Changing a minibinder against putative diflavin flavoprotein A 3

The target is putative diflavin flavoprotein A 3 from Posidoniimonas, or possibly one domain of it.

Target sequence: MPQREGIDRIMGKLPSGISILTIGTEDKATGMLASWVMQAGFEPPMVSVAIKQGRYVADWITDGQPFNLNLVGQSQGIHLKHFGKGFEPGTPAFEGVDTVTCPRGVPILRKSLGHLQCEPRSHVDSGDHRIFIAEVVRGALSDEELAPMVHIRNSGSHY

Starting binder sequence: MYKKEIKLNDKFSLSLIVRETNSGIVGRFFLIQGEINYMLSKSIKEKKSNEKTFKKVIKKGEKELKKIAKKLIKKLEKGEVNISKLVKFAEK

Folding the sequences together gives this model.
């Protein structure tokens, strides 16, 4: 289908950053790759995050759980390898990962470009994804020398 | 998952979602305008994750849903349409 193929090719050229979304506390904490993150407001500071429906993390955010976005810098591909494999609910996700915890008990990756601590505020469904609007209540830049990792695809039909 | 929705007027609805989570059973409330679901801070949380508890949260949630809906309908009838104010009022 040539018209759809053209859409997929140009959609893949929309650049995105790469974040590790961390959520949950203690032995229930987990992480996943999240690349569809965009600033969504100045006052208060807001972000949007699109997560595929059916992922249990989307249900947790819908239910009000706070989460962190840990921005990945150019030299931090180890996080992509570790979190890119995915974790079943209840699987330890942070073995061998250097973390601290935010005031809400959610992991923060110490080796990152920086992080945003997010509280969900609203959502809307775009179709196969749920777009969350979340308030950023705390955050910090961790390594001022790292450039952010940018993701561009050959096709927008998949991640 | 359990979901119940009450229409407040032509533009607003109120919903309850009850779901089993990694930390128990959670009942969560949303003020809906069009396609946008605004989360209310009030929730019902129970740590036990079994069918008896799930039904308990539904029952508590439906009672609270009706209470919130009555309060919001009164505000809407008086002309309030600001989402932030409605959300804050529902949270009292």
């Amino acid at each position: 289908m040539p018209q759809r193929e053209g859409i997929d090719r140009i959609m893949g050229k929309l650049p995105s950053g790469i974040s590790i979304l961390t959520i949950g506390t203690e032995d229930k904490a987990t992480g996943m790759l999240a690349s569809w993150v965009m600033q969504a407001g100045f006052e208060p500071p807001m972000v949007s995050v699109a997560i595929k429906q059916g992922r249990y993390v989307a249900d947790w955010i819908t239910d009000g759980q706070p989460f962190n976005l840990n921005l990945v810098g150019q030299s931090q591909g180890i996080h992509l390898k570790h979190f890119g494999k995915g974790f079943e609910p209840g699987t330890p996700a942070f073995e061998g990962v250097d973390t601290v915890t935010c005031p809400r008990g959610v992991p923060i990756l110490r080796k990152s470009l920086g992080h945003l601590q997010c509280e969900p505020r609203s959502h809307v469904d775009s179709g196969d994804h749920r777009i969350f609007i979340a308030e950023v209540v705390r955050g910090a830049l961790s390594d001022e020398e790292l450039a952010p990792m940018v993701h561009i695809r050959n096709s927008g039909s998949h991640y | 998952m359990y979901k119940k929705e009450i229409k407040l007027n032509d533009k607003f609805s109120l919903s309850l979602i009850v779901r089993e989570t990694n930390s128990g059973i959670v009942g969560r409330f949303f003020l809906i305008q069009g396609e946008i679901n605004y989360m209310l801070s009030k929730s019902i949380k129970e740590k036990k994750s079994n069918e008896k508890t799930f039904k308990k949260v539904i029952k508590k949630g439906e009672k609270e849903l009706k209470k919130i809906a009555k309060k919001l309908i009164k505000k809407l009838e008086k002309g309030e349409v600001n989402i932030s104010k409605l959300v804050k009022f529902a949270e009292k």

Nothing here rests on measurement: every structure and every effect on binding is a computed prediction.

Variant 1. Does Met39Phe give the binder better affinity than the starting design, our first reference? Prediction: no, poorer affinity. On the binder's fourth strand, Met39 rests against the target's Gly64 and Pro120 and hydrogen-bonds to its Arg121, backbone to backbone. Phe keeps all this and also reaches the target's Thr62, Ser122 and His123, but the binder's Phe30 loses touch with His123. The rigid ring may be crowding a neighbor out of place.

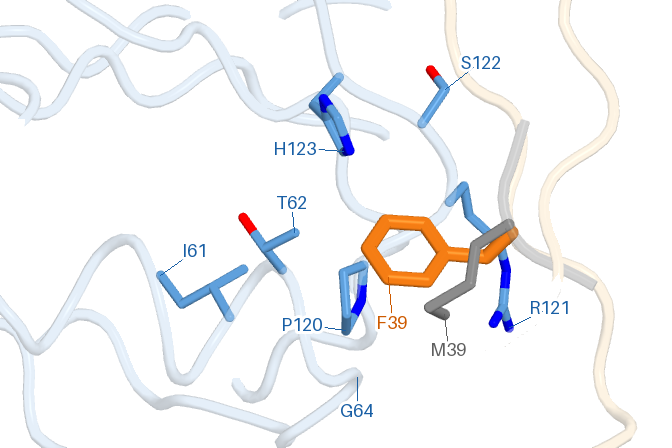
Met39Phe near the target's Thr62, Gly64 and Pro120 to His123, with the old side chain gray, the new one orange and target residues blue. Only one of the repeated predictions is pictured each time, with dashes for its possible hydrogen bonds; the text goes by what most predictions agree on, which may be fewer bonds.

Variant 2. Would the binder bind better or worse after Asn22Thr, Val26Leu and Asn37Arg? Prediction: neither, it should be similar. In a binder loop, Thr22 gives up Asn's hydrogen bonds to the target's Lys28 and Gln65 and its contact with Trp60. On the third strand, Leu26 meets the target's Asp63 more fully, while on the fourth, Arg37 preserves the backbone pairing with its His123. Gains and losses may cancel, and the reference stays.

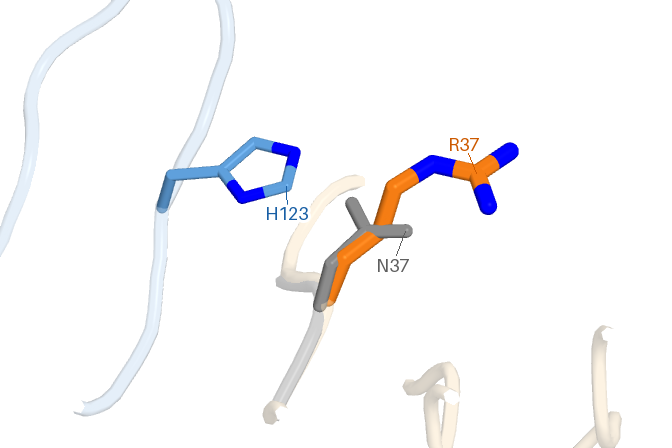
Asn37Arg beside the target's His123.

Variant 3. Will Met39Leu let the binder engage the target more strongly? Prediction: yes, more strongly. Leu retains the backbone bond to the target's Arg121 but loses Met's contacts with Gly64 and Pro120, while the binder's Val26 settles against the target's Asp63. Those contacts don't clearly explain the gain. Perhaps a compact hydrophobic side chain lets the surfaces seat better than flexible Met or bulky Phe does. This becomes the reference.

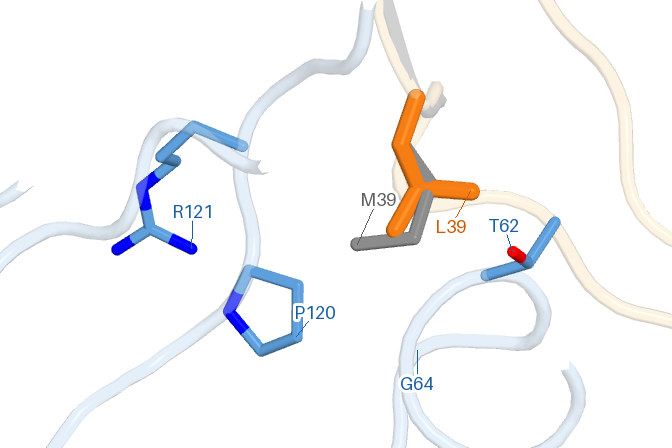
Met39Leu with the target's Thr62, Gly64, Pro120 and Arg121.

Variant 4. Is Ile36Val affinity-enhancing, affinity-reducing or affinity-neutral? Prediction: affinity-neutral. Both residues only graze the target's Ser122 and His123 from the binder's fourth strand. Both are also branched, hydrophobic and comfortable in strands, so removing a methyl group probably disturbs little. The change is not kept.

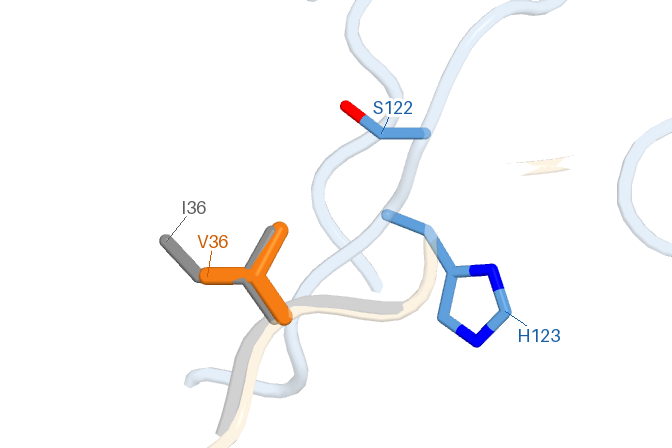
Ile36Val next to the target's Ser122 and His123.

Variant 5. Are Phe30Leu, Ile36Lys and Asn37Ser likely to hurt the interaction? Prediction: yes, badly. The variant cannot be placed reliably on the target, so its new contacts are unknown. In the reference, Phe30 on the third strand lies against the target's Thr62 and His123, and Asn37 both touches His123 and pairs with its backbone. Shrinking both may strip support from that histidine, though the charge added at binder position 36 could also matter.

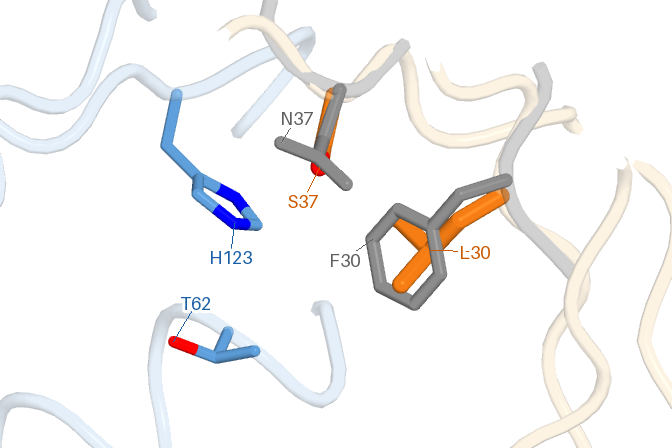
Asn37Ser and Phe30Leu with the target's Thr62 and His123.

Variant 6. Does Asn22Met give better affinity than the reference has? Prediction: no, about equal affinity. Asn22 touches the target's Lys28 and Trp60 and hydrogen-bonds to its Gln65. Met holds on to Lys28 but exchanges the others for the target's Pro89. A new nonpolar contact seems to roughly repay what is lost, and the reference is unchanged.

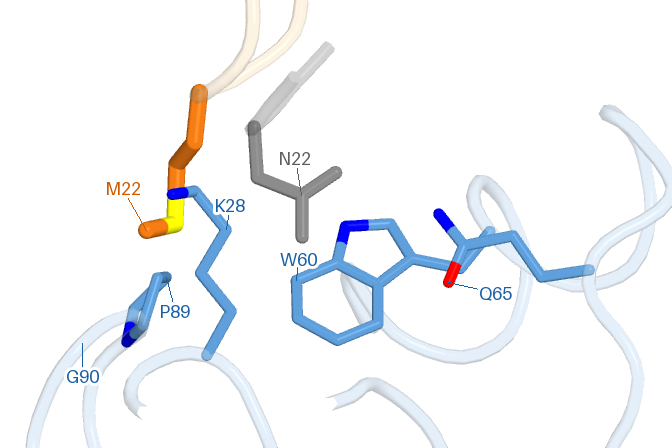
Asn22Met among the target's Lys28, Trp60, Gln65 and Pro89.

Variant 7. Would binding be better or worse after Glu20Lys, Phe30Leu and Asn37Ser? Prediction: much worse. No dependable model of the complex emerges. Glu20, on the binder's second strand, has no lasting contact with the target, and the other two changes recur from variant 5. That casts suspicion on the pair flanking the target's His123, without separating their effects or clearing the charge reversal.

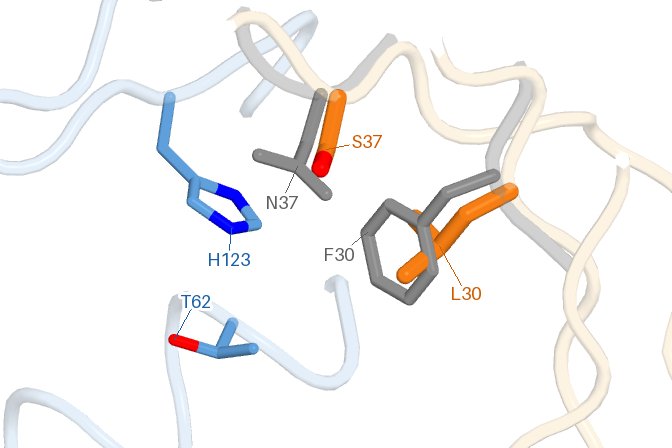
Asn37Ser and Phe30Leu around the target's Thr62 and His123.

Variant 8. Will Asn22His, Ser23Asn and Tyr38Gln let the binder engage more strongly? Prediction: no, less strongly. In the binder's loop, His22 and Asn23 both hydrogen-bond to the target's Lys28, but the bond to its Gln65 disappears. On the fourth strand, Tyr38 leans on the target's Ser122, whereas Gln only brushes Arg121 and Ser122. Losing the broad aromatic surface may outweigh polar bonds that must compete with water, but no change is tested alone.

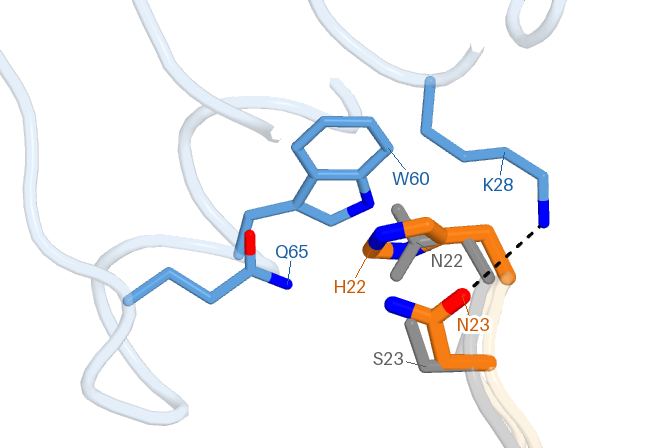
Asn22His and Ser23Asn near the target's Lys28, Trp60 and Gln65.

Variant 9. Does Leu39Pro enhance affinity, reduce it or leave it alone? Prediction: strongly affinity-reducing. The binder no longer has a credible modelled position on the target. Leu39 pairs with the backbone of the target's Arg121, and proline both lacks a backbone NH and fits poorly into a regular strand. This single change most likely breaks the pairing between the two proteins' strands.

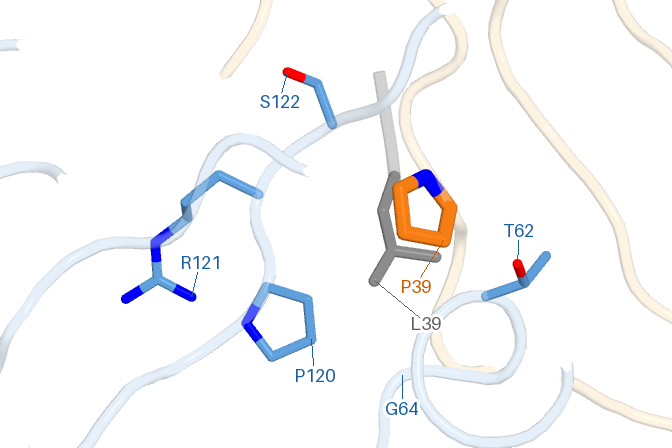
Leu39Pro with the target's Thr62, Gly64, Pro120, Arg121 and Ser122.

Variant 10. Are Asn22Glu, Ile36Arg and Leu39Gln likely to harm the interaction? Prediction: yes, severely. The bound arrangement is too uncertain to read. The variant puts an acid where Asn met the target's Lys28 and Trp60, a positive charge near its Ser122 and His123, and a polar amide at the residue paired with its Arg121. Gln could still make that backbone bond, so any harm from it may come from taking a polar group out of water. The blame cannot be divided.

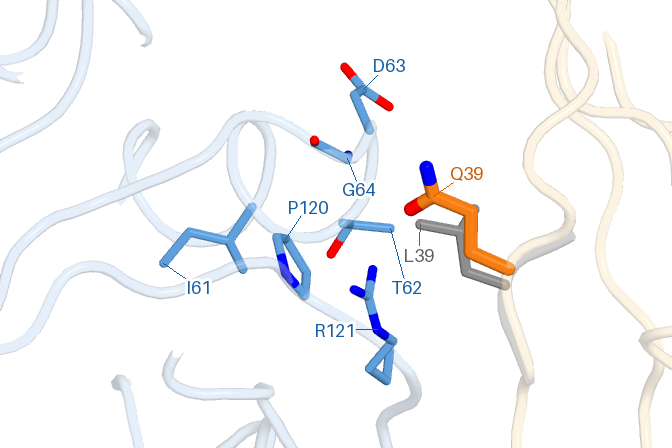
Leu39Gln beside the target's Ile61 to Gly64, Pro120 and Arg121.

Variant 11. Do Asn22Met, Ile36Val and Ile83Val together improve on the reference's affinity? Prediction: yes, better affinity. Met22 gives up the hydrogen bond to the target's Gln65 and lies against its Lys28, Pro89 and, unlike in variant 6, Trp60. Sulfur-bearing Met suits an aromatic partner. Val36 still skims the target's strand, and Val83, in the binder's second helix, makes no steady contact. Since the first two changes are each neutral alone, the gain may come from Val83 or from the combination. All three carry forward.

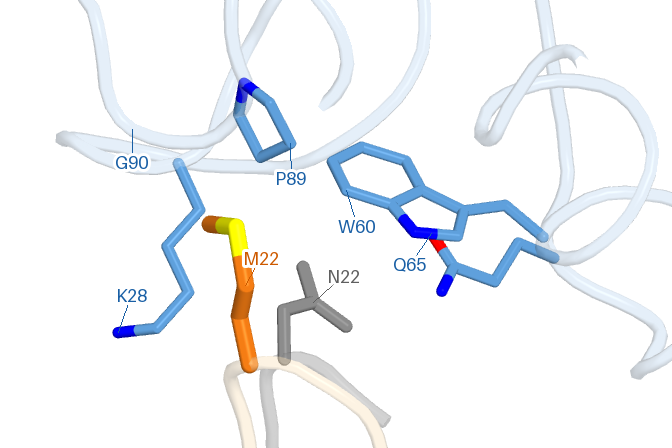
Asn22Met with the target's Lys28, Trp60, Gln65 and Pro89.

Variant 12. Would the binder fare better or worse with Met22Asn, Asn37Gly and Lys92Gln? Prediction: far worse. Its placement on the target becomes unreliable. Removing Met22 takes a nonpolar partner from the target's Trp60 and Pro89, but earlier references accommodate Asn there, and the binder's terminal Lys92 has no stable contact to lose. Gly37 is therefore the likeliest cause, as it removes a side chain from the target's His123 and could loosen the paired strand.

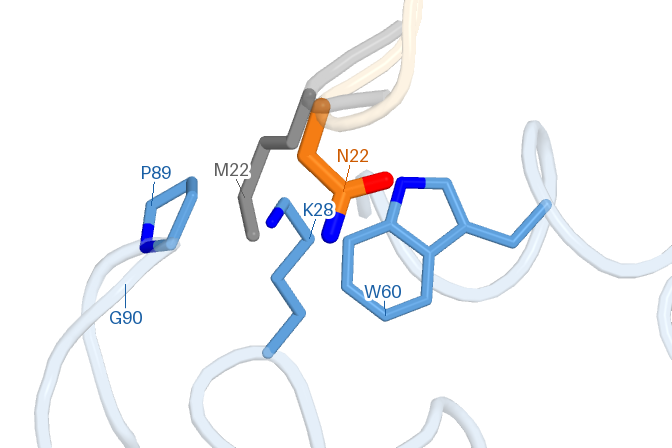
Met22Asn laid onto the earlier design's pose, near the target's Lys28, Trp60 and Pro89.

Variant 13. Will Asn82Asp make the binder hold the target more tightly? Prediction: no, about as tightly. Neither residue makes sustained contact with the target from this binder loop. A similarly shaped side chain with a negative charge appears to matter little here, and the reference keeps Asn.

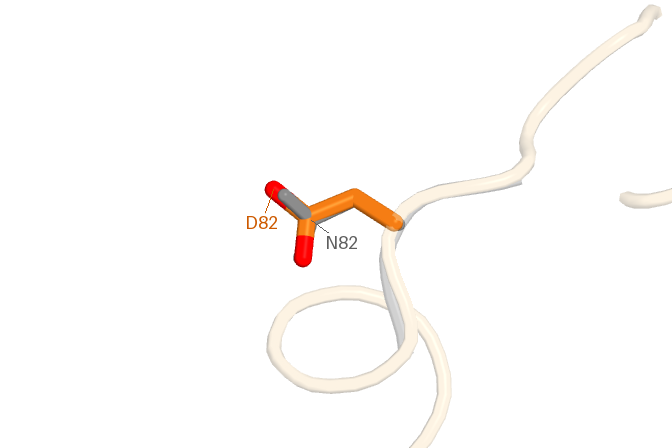
Asn82Asp, with no target residue close enough to be drawn.

Variant 14. Is the combination of Arg19Ala, Met22Tyr and Leu39Glu affinity-enhancing, reducing or neutral? Prediction: heavily affinity-reducing. There is no trustworthy complex to inspect. In the reference, Arg19 on the second strand forms salt bridges with Asp59 and Asp63 on a target helix, which Ala cannot do. Tyr brings a bulky ring to the binder's loop, and Glu puts a charge where Leu39 now touches the target's Pro120. Any of these could contribute.

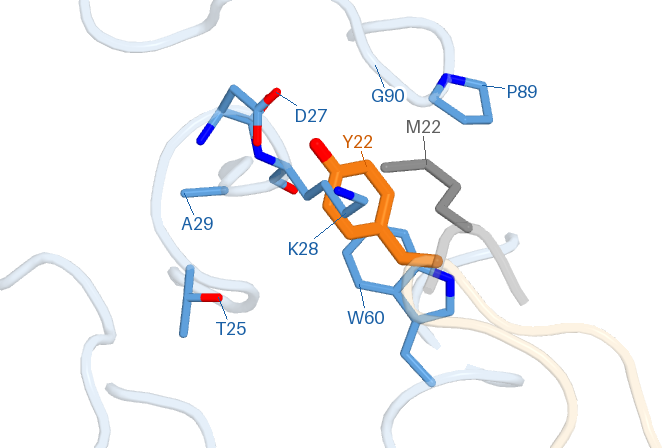
Met22Tyr laid onto the earlier design's pose, with the target's Thr25, Lys28, Trp60 and Pro89.

Variant 15. Should we expect Arg19Phe, Tyr38Gln and Leu39Gln to hurt the interaction? Prediction: yes, a great deal. The modelling does not settle on a convincing bound structure. Phe cannot pair charges with the target's Asp59 and Asp63, and the glutamines replace the ring against its Ser122 and the hydrophobic group against its Pro120. Each Gln also appears in an earlier weakened variant, always with other changes, so the case against them is circumstantial.

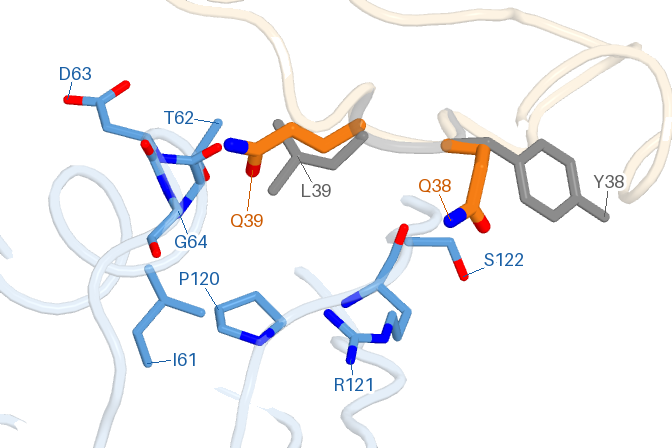
Leu39Gln and Tyr38Gln laid onto the earlier design's pose, by the target's Ile61 to Gly64 and Pro120 to Ser122.

Variant 16. Do Glu35Gly, Lys66Asn and Glu91Asn give better affinity than the reference has? Prediction: yes, better affinity. In the loop before the fourth strand, Gly35 remains in marginal contact with the target's His123 and Val124, as Glu was, but neighboring Val36 now nestles against Val124. Glycine may let the turn adjust. The other changes lie in the binder's helices, without steady target contacts, and their share is unknown. The set becomes the reference.

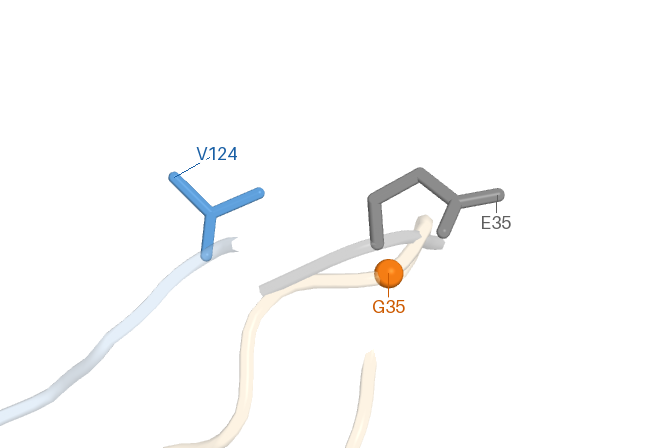
Glu35Gly near the target's Val124.

Variant 17. Would the binder bind better or worse after Thr21Gly? Prediction: better. Thr21 has only a glancing contact with the target's Asp63, and Gly is similarly light on Trp60 and Asp63. The clearer difference is next door, where the binder's Met22 leaves the target's Pro89 and gains Gly24 and Gln65 while keeping Lys28 and Trp60. Glycine's backbone freedom probably helps this loop seat the methionine. The change is kept.

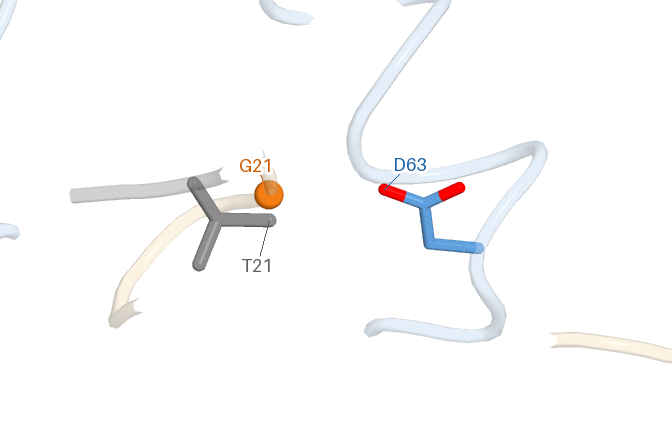
Thr21Gly beside the target's Asp63.

Variant 18. Will Arg19Tyr, Met22Leu and Ser23Tyr let the binder engage more strongly? Prediction: no, much less strongly. Tyr19 touches the target's Asp59 and Asp63 but cannot form salt bridges. Leu22 keeps the target's Lys28 and Trp60 yet falls short of Gly24 and Gln65. Tyr23 improves on Ser's faint contact, lying along the target's Lys28 and hydrogen-bonding to its Thr25 backbone. That apparently cannot offset the lost charge pairing and shorter reach, whose separate costs are unknown.

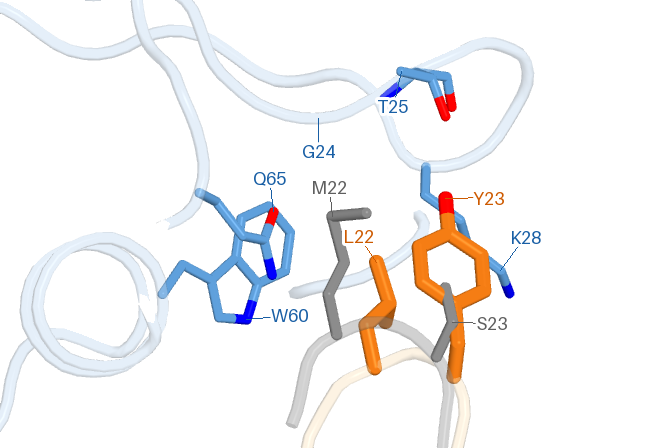
Met22Leu and Ser23Tyr with the target's Gly24, Thr25, Lys28, Trp60 and Gln65.

The best design overall is variant 17, predicted to bind far better than the start, with a confidently modelled interface. It carries Thr21Gly, Asn22Met, Glu35Gly, Ile36Val, Met39Leu, Lys66Asn, Ile83Val and Glu91Asn.

Final binder sequence: MYKKEIKLNDKFSLSLIVREGMSGIVGRFFLIQGGVNYLLSKSIKEKKSNEKTFKKVIKKGEKELNKIAKKLIKKLEKGEVNVSKLVKFANK

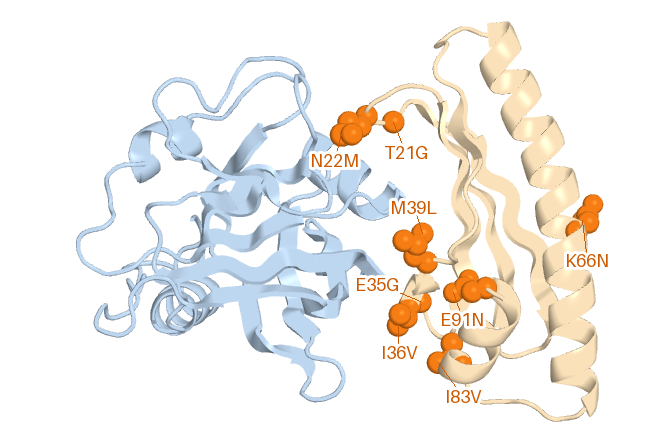
The final complex, with the target pale blue, the binder pale orange and side chains that differ from the start as orange spheres.

So what does this target want? The predictions favor a binder strand that pairs with the target's Arg121 and His123 through the backbones of binder residues 39 and 37. Position 39 does best with compact, hydrophobic Leu. Position 37 seems to need a side chain that can lie against the histidine, such as Asn or Arg. Aromatic rings at binder positions 30 and 38 cover the target's Thr62, Ser122 and His123.

Along the target's helix, the predictions favor the binder's Arg19 opposite Asp59 and Asp63, with its Val26 and Arg28 also meeting Asp63. At binder position 22 they favor a long, flexible Met reaching the target's Gly24, Lys28, Trp60 and Gln65, helped by Gly at binder position 21.

The clearest things to avoid are Pro and Phe at binder position 39. Polar residues there, Ser or Gly at 37, and replacements of the binder's Arg19, Phe30 or Tyr38 also accompany weaker predicted binding, though only in variants that change several residues at once.